# Designing an antibody Fv against 26S proteasome non-ATPase regulatory subunit 13

Target sequence: MRDVSGFLKQQQSNSTTPEMATEWHTLEELHNKRLWHQLTLRLTDFVKDPCFKTGDGLIQLYDNFISDFEHRINPLSLMEIILYVARQMKDPKDAITFLEKTKEKVS

Starting Fv, numbered sequentially along each chain: VH: EVQLVQSGAEVKKPGSSVKVSCKASGYTFTSYAIHWVRQAPGQGLEWIGYIYLDDGVTKYAQKFQGRVTLTSDKSTSTAYMELSSLRSEDTAVYYCARRPIGASYFDVWGQGTTVTVSS VL: DIQMTQSPSSLSASVGDRVTITCRASEHIAKSLSWYQQKPGKVPKLLIYNADNLEEGVPSRFSGSGSGTDFTLTISSLQPEDVATYYCQHNFLRTYTFGQGTRLEIK

Predicted structure:
Amino acid sequence: MRDVSGFLKQQQSNSTTPEMATEWHTLEELHNKRLWHQLTLRLTDFVKDPCFKTGDGLIQLYDNFISDFEHRINPLSLMEIILYVARQMKDPKDAITFLEKTKEKVS
Amino acid sequence: EVQLVQSGAEVKKPGSSVKVSCKASGYTFTSYAIHWVRQAPGQGLEWIGYIYLDDGVTKYAQKFQGRVTLTSDKSTSTAYMELSSLRSEDTAVYYCARRPIGASYFDVWGQGTTVTVSS
Amino acid sequence: DIQMTQSPSSLSASVGDRVTITCRASEHIAKSLSWYQQKPGKVPKLLIYNADNLEEGVPSRFSGSGSGTDFTLTISSLQPEDVATYYCQHNFLRTYTFGQGTRLEIK
């Protein structure tokens, strides 16, 4: 786990379907090639995947991966991603706090 | 081998500034962020901020906003921390530590630079 | 900023004892927590990342658990070389705060 590949490969190996494993691999490739627009388009669909409806998976995706290049994501797409992450927070107070901390990043 | 080598100890007067360097070797410099952490004598670790080495974007702890500046030089694989308006409370060992992009942790630490602020 | 409170501040235990150190976050941080070990006169060393992932090369007697606000580092059987100060650290939303540390000594 010495670089971005380590995190994404761990997610790939933890995937329950071949389609999910392939998507994690695709995200890694786009990131490594610095194809920010294509990566952003993939992420805005990926965060909607039903596999994120339980647990802290989407919060981890944001915290361990997306947060390192959020400044390269257009504000509308970043806002959409942030809203989906907030949905993973079961306590409304935590969701509000998260939105407050991320609000300035979408200006 | 991966290494972060910091500049030598500094003795400073209150009100002055210090600039500590952190030279990286053994890896691709721009695939990481460099964090700065300090430790006052007999005290715990305190996070100061980080710089992304590929585009120079920084983030600072609130306590250090306005007093700290993080920079880097890709051509020499060196990161810098400058702390201004020094006070006796700033006496500490200052560490640089690297964080792989996409990781949540610091995997390699510099040896530390002792900064002593005394009147 | 999110505050990290460690308990206890110090403890003494015998070789072979099970040791538990806790860390509490003032806000929900999912699993965005790491544990570091700092031996006297040495630089800090990563033990656990993402709350419960053991870093490569760290002895298996170390383990981490928790999510949200309450986190635990456990040493299943204390060894003489485990004399150190232990720090938790959150990394939620690319901000970082260390706990105040727990000093561990052998009786």

Structures and outcomes alike are computed, not measured, with each mutation's effect inferred from a model of the interface.

## Candidate 1

VH Tyr105 hydrogen-bonds to target Arg2, VL Asn53 grazes target Gln10, and VL Arg94 engages target Asp63, Asn64, Ser67 and Asp68. Which binds more strongly, the starting design or a variant with Tyr105 to Leu, Asn53 to Thr and Arg94 to Thr?

Prediction: The starting design, by far. The model cannot place the variant reliably, and no single mutation can be blamed.

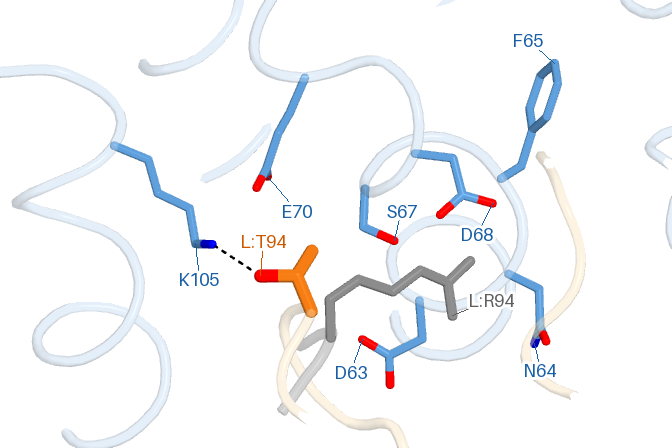
VL Arg94 to Thr near target Asp63, Ser67 and Asp68, with the old side chain gray, the new orange and the target blue. Only one of the repeated predictions is pictured each time, with dashes for its possible hydrogen bonds; a bond that most other predictions lack is treated as absent in the text.

## Candidate 2

VH Thr30 brushes target Arg34, VH Val57 rests on target His71, and VH Ile101 contacts target Val4 and Asp68. Do Thr30 to Trp, Val57 to His and Ile101 to Lys hold the target more firmly?

Prediction: Yes, more firmly, and all three join the running best. Trp30 finds no lasting contact and His57 stays on His71. Lys101 lies against target His31 and hydrogen-bonds to target Asn32, so its polar tip may contribute.

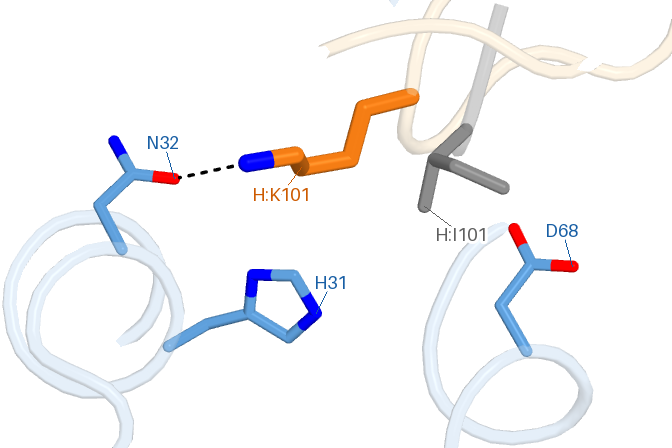
VH Ile101 to Lys, with target His31, Asn32 and Asp68.

## Candidate 3

VH Thr58, in CDR-H2, has no lasting target contact. Is Thr58 to Pro a gain or a loss?

Prediction: Seemingly neither, and it is not kept. Proline also stays clear. VH Tyr50 gains target Asp68 while VH Asp54 and Asp55 lose salt bridges, perhaps an even trade.

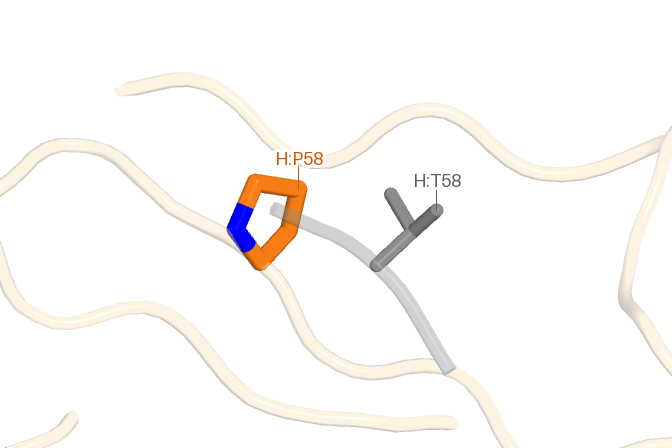
VH Thr58 to Pro, with no target residue close enough to draw.

## Candidate 4

VL Tyr49, in the framework, makes no steady target contact. How does Tyr49 to Leu rank against the running best?

Prediction: They look equivalent, so tyrosine stays. Leucine is just as uninvolved, which probably explains the tie.

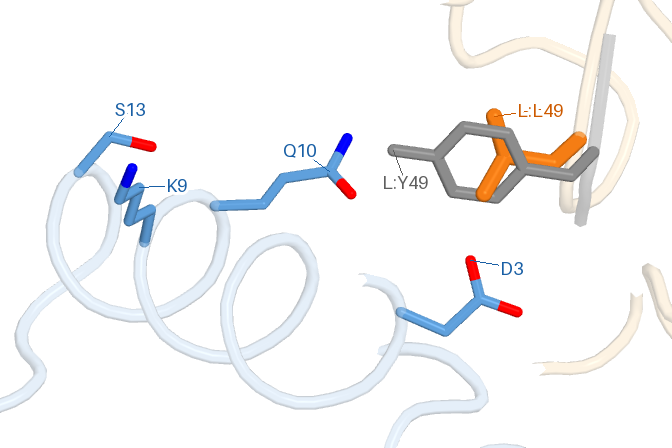
VL Tyr49 to Leu near target Lys9 and Gln10.

## Candidate 5

VH Leu53 and Thr58 stand clear of the target, while VL Asn91 skims target Asp63 and Asn64. Do Leu53 to Pro, Thr58 to Pro and Asn91 to Ser tighten binding?

Prediction: No, they loosen it and are dropped. Neither proline makes contact, and the shorter Ser91 only brushes Asp63. CDR-H2 loses contacts with target His71 and Arg72, possibly the cost.

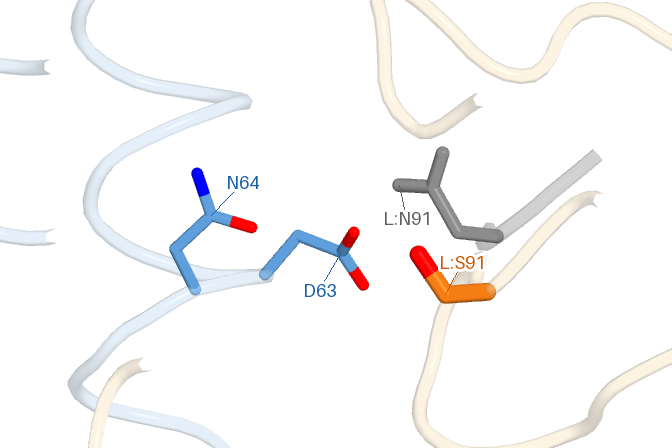
VL Asn91 to Ser, with target Asp63 and Asn64.

## Candidate 6

VL Arg94, in CDR-L3, contacts target Asp63, Asn64 and Ser67 and forms a salt bridge with target Asp68. Does Arg94 to Gly help or hurt?

Prediction: Seemingly a gain, and it enters the running best. Gly94 hydrogen-bonds to Asp63, backbone to backbone. VH Tyr50 now bonds to Asp68 and VH Arg99 to Asn64, suggesting that the bulky arginine crowds a patch VH can serve.

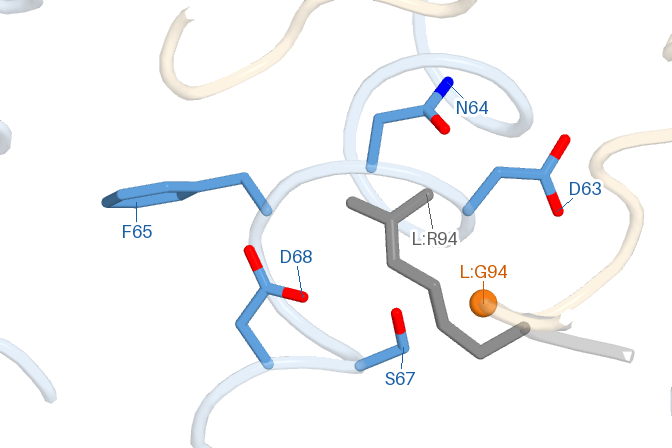
VL Arg94 to Gly beside target Asp63, Asn64, Ser67 and Asp68.

## Candidate 7

VL Tyr96 hydrogen-bonds to target Asn64. Which binds more strongly, Tyr96 to Ile or the running best?

Prediction: The running best, by a wide margin. Isoleucine cannot offer that bond, and packing on target Gln10, Gln60 and Thr97 disappears too. The ring may also brace neighboring loops.

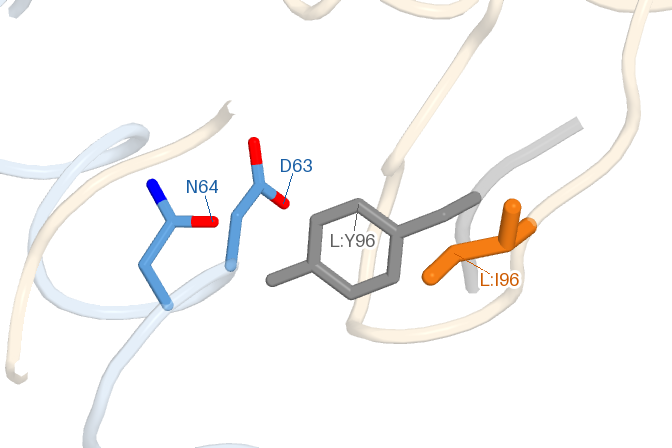
VL Tyr96 to Ile, with target Asp63 and Asn64.

## Candidate 8

VH Ser31 bonds to target Asn32, VL Glu27 pairs with target Lys101, and VL Phe92 sits against target Ile59, Thr97 and Phe98. Is binding firmer with Ser31 to Arg, Glu27 to Gln and Phe92 to Ile?

Prediction: No, about as firm, and none is kept. The Fv shifts, leaving Gln27 on Thr97 and the other two only lightly engaged. New VH Trp30 packing on target Glu28 and Glu29 may compensate.

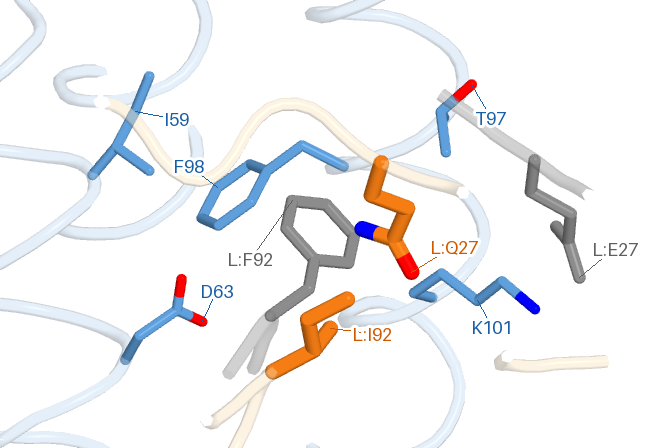
VL Phe92 to Ile and Glu27 to Gln near target Ile59, Thr97, Phe98 and Lys101.

## Candidate 9

VH Tyr27 has no steady contact, VL Tyr49 now leans on target Gln10, and VL Asn91 bonds to target Asn64. Are Tyr27 to Leu, Tyr49 to Asp and Asn91 to Arg a gain or a loss?

Prediction: Seemingly a large loss, so they are discarded. Asp49 bonds to target Arg2 and Arg91 reaches target Asp68, but the Fv moves and VH Tyr50 loses its Asp68 bond. Crowding is one possible cause.

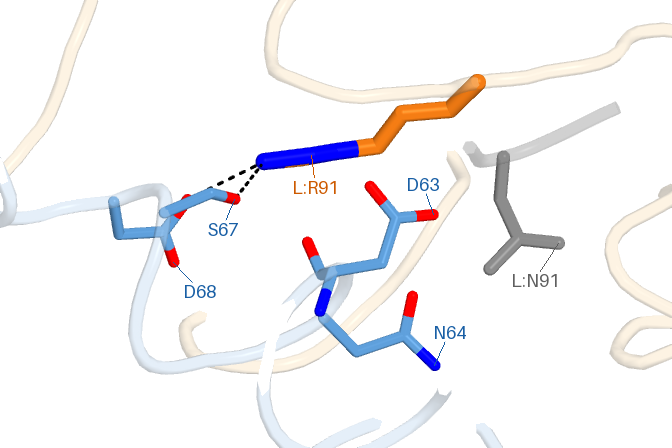
VL Asn91 to Arg, with target Asp63, Asn64, Ser67 and Asp68.

## Candidate 10

VH Leu53 and Thr58 remain clear, and VL Tyr49 rests on target Gln10. How do Leu53 to Pro, Thr58 to Pro and Tyr49 to Leu rank against the running best?

Prediction: The variant appears stronger and becomes the running best. Pro58 and Leu49 stay uninvolved, but the backbones of Pro53 and VH Trp30 bond to target Arg34, and VH Lys59 pairs with target Glu70. The prolines may stiffen CDR-H2 usefully, although their showing in candidate 5 suggests that context matters.

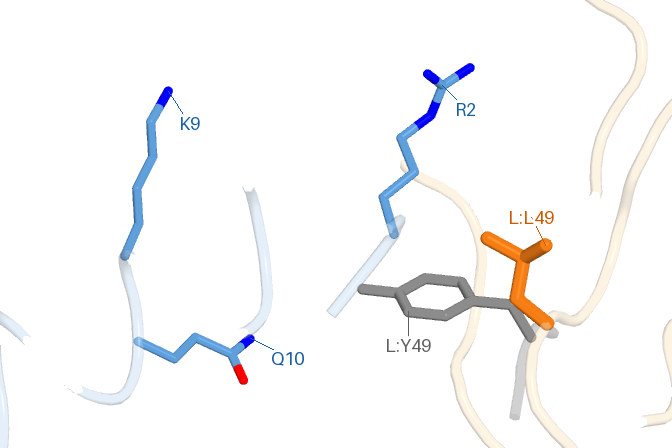
VL Tyr49 to Leu near target Arg2, Lys9 and Gln10.

## Candidate 11

VH Pro53 bonds to target Arg34, VH His57 lies on target His71, and VH Lys101 bonds to target His31 and Asn32. Do Pro53 to Leu, His57 to Val and Lys101 to Ile give a firmer hold?

Prediction: No, a looser one, and the reversions are dropped. Val57 and Ile101 preserve the packing, but the hydrogen bonds from positions 53 and 101 vanish, plausibly explaining the decline.

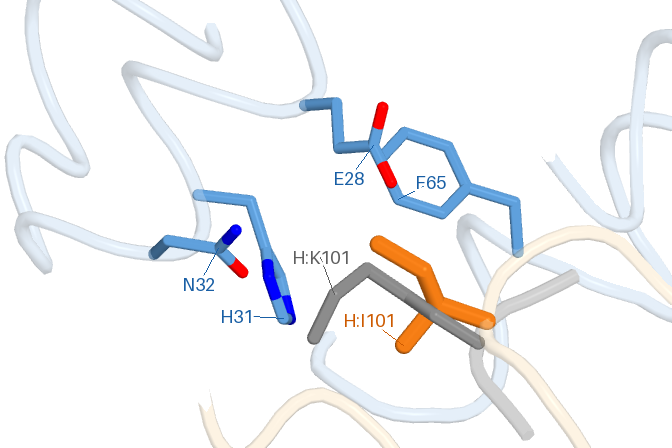
VH Lys101 to Ile, with target Glu28, His31, Asn32 and Phe65.

## Candidate 12

VH Tyr50 bonds to target Asp68, VL Leu49 is unengaged, and VL Leu93 nestles among target Tyr62, Phe98, Lys101 and Thr102. Do Tyr50 to Lys, Leu49 to Glu and Leu93 to Tyr help or hurt?

Prediction: Seemingly a heavy loss, and none is kept. Lys50 pairs with Asp68, Glu49 meets target Gln10, and Tyr93 reaches target Glu70 but leaves Phe98. New polar contacts apparently cannot replace the lost packing.

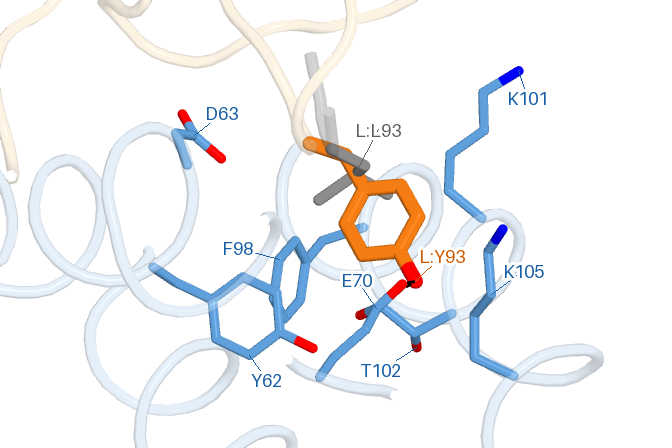
VL Leu93 to Tyr among target Tyr62, Glu70, Phe98 and Lys101.

## Candidate 13

VH Arg99 pairs with target Asp68, VH Lys101 lies against target Glu28 and His31, and VL Leu93 contacts target Tyr62 and Phe98. Which binds more strongly, the running best or a variant with Arg99 to Glu, Lys101 to Glu and Leu93 to Ser?

Prediction: The running best, by far. No dependable binding position emerges for the variant. The glutamates would probably repel the target's acids, and serine offers little packing.

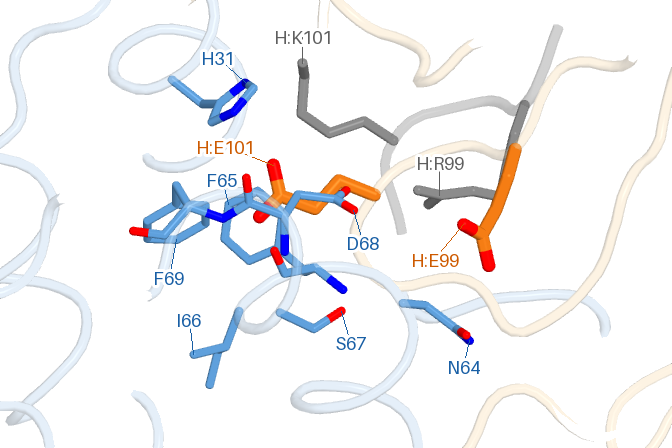
VH Lys101 to Glu and Arg99 to Glu, overlaid on the earlier design's pose near target His31, Asn64 and Asp68.

## Candidate 14

VH Asp54 only grazes target Arg34. Does Asp54 to Gln tighten the hold?

Prediction: No, it is about as firm, so aspartate stays. Gln54 bonds to the backbone of target His31, perhaps offsetting lost bonds to target Arg34 and Arg72.

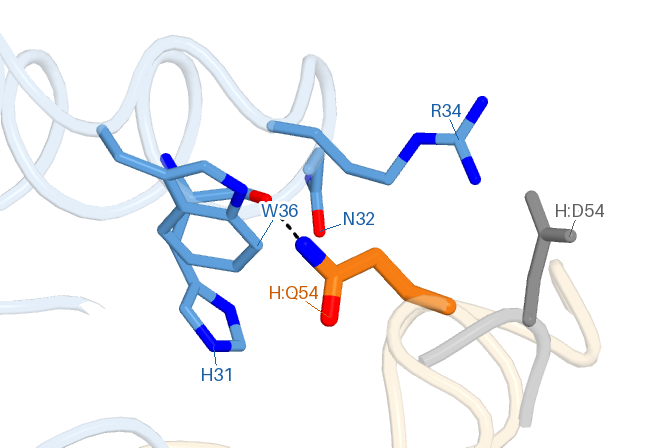
VH Asp54 to Gln near target His31 and Arg34, with the old binder overlaid on the new pose.

## Candidate 15

VH Ser104 brushes target Asn64, VH Tyr105 is now unengaged, and VL Gly94 skims target Asp63 and Ser67. Are Ser104 to Arg, Tyr105 to Gly and Gly94 to Arg a gain or a loss?

Prediction: Seemingly a large loss, so they are discarded. Arg104 pairs with Asp63 and Arg94 with target Asp68, yet the Fv shifts and VH Tyr50 loses its Asp68 bond. Crowding may be responsible, or glycine may unsettle CDR-H3.

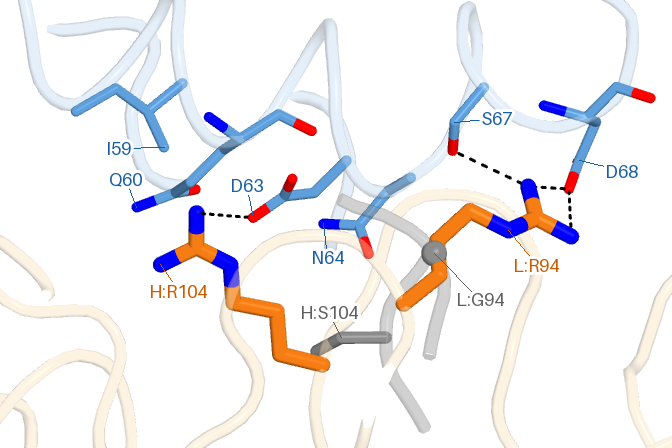
VL Gly94 to Arg and VH Ser104 to Arg, with target Gln60, Asp63, Ser67 and Asp68.

## Candidate 16

VH Tyr52 lies against target His31 and Asp68, VH Pro53 bonds to target Arg34, and VL Glu55 stands clear. How do Tyr52 to Asp, Pro53 to Gly and Glu55 to Ser rank against the running best?

Prediction: The running best stays, binding far more strongly. The variant shifts, with Gly53 and Ser55 out of contact. Asp52 lacks the ring and puts an acid near Asp68, likely a poor match.

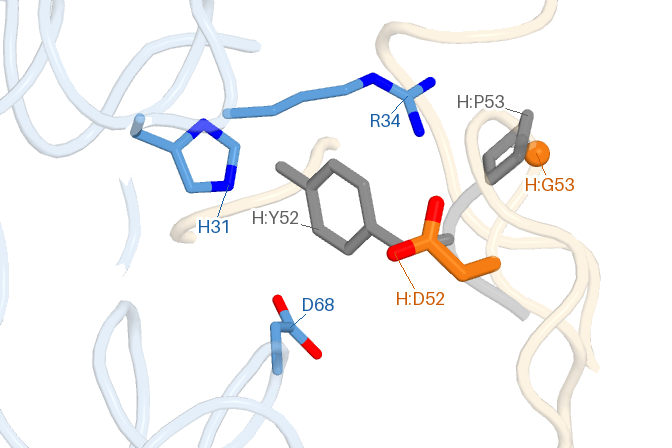
VH Tyr52 to Asp and Pro53 to Gly, with target His31, Arg34 and Asp68.

## Candidate 17

VH Ser31 bonds to target Asn32, VH Arg99 holds target Asn64 and Asp68, and VL Glu27 pairs with target Lys101. Is binding firmer with Ser31 to Gly, Arg99 to Lys and Glu27 to Ile?

Prediction: No, much looser, and none is kept. The Fv shifts, Gly31 loses contact and Ile27 meets target Thr97. Lys99 keeps the salt bridge but not the Asn64 bond. Since positions 31 and 27 also change in the neutral candidate 8, arginine's forked tip may matter.

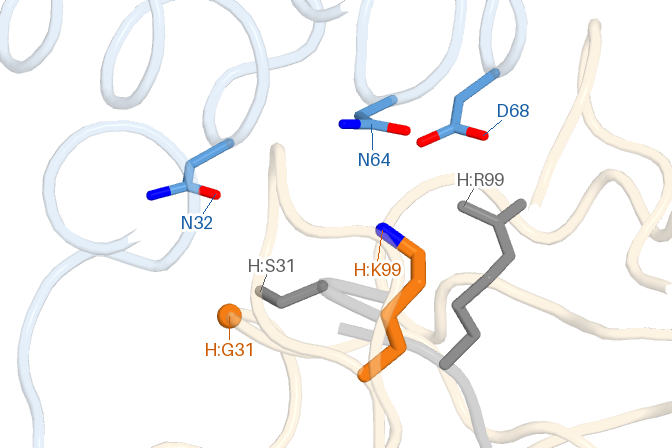
VH Arg99 to Lys and Ser31 to Gly, with target Asn32, Asn64 and Asp68.

## What does this target want from a binder?

The overall best is candidate 10, predicted to bind far more strongly than the start. It carries VH Trp30, Pro53, His57, Pro58 and Lys101, with VL Leu49 and Gly94.

Final sequence: VH: EVQLVQSGAEVKKPGSSVKVSCKASGYTFWSYAIHWVRQAPGQGLEWIGYIYPDDGHPKYAQKFQGRVTLTSDKSTSTAYMELSSLRSEDTAVYYCARRPKGASYFDVWGQGTTVTVSS VL: DIQMTQSPSSLSASVGDRVTITCRASEHIAKSLSWYQQKPGKVPKLLILNADNLEEGVPSRFSGSGSGTDFTLTISSLQPEDVATYYCQHNFLGTYTFGQGTRLEIK

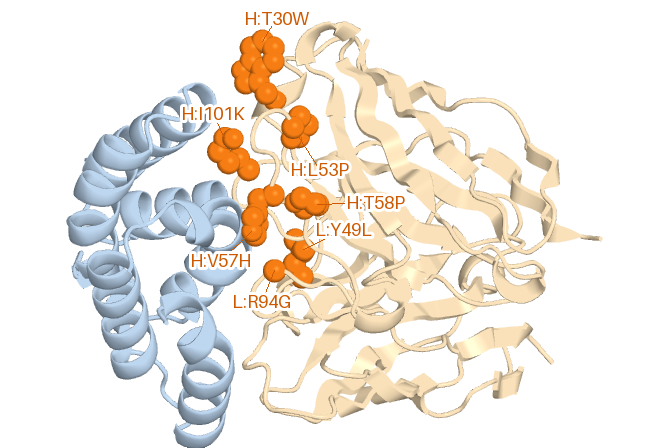
The final complex, with the target pale blue, the binder pale orange and the mutated side chains as orange spheres.

Along the target helix bearing Asp63, Asn64 and Asp68, the predictions favor aromatic rings at VH Tyr50, VH Tyr52 and VL Tyr96, a positive charge at VH Arg99, an amide at VL Asn91, and glycine at VL 94. On one flank, they favor VH Lys101 bonding to target His31 and Asn32. On the other, VL Leu93 supplies hydrophobic packing against target Tyr62 and Phe98.

They disfavor acids at VH 52, 99 and 101, and extra arginines aimed at the central helix, even when these form salt bridges. The clearest evidence concerns VL 94 and 96, each tested alone, while most other preferences are inferred from grouped mutations.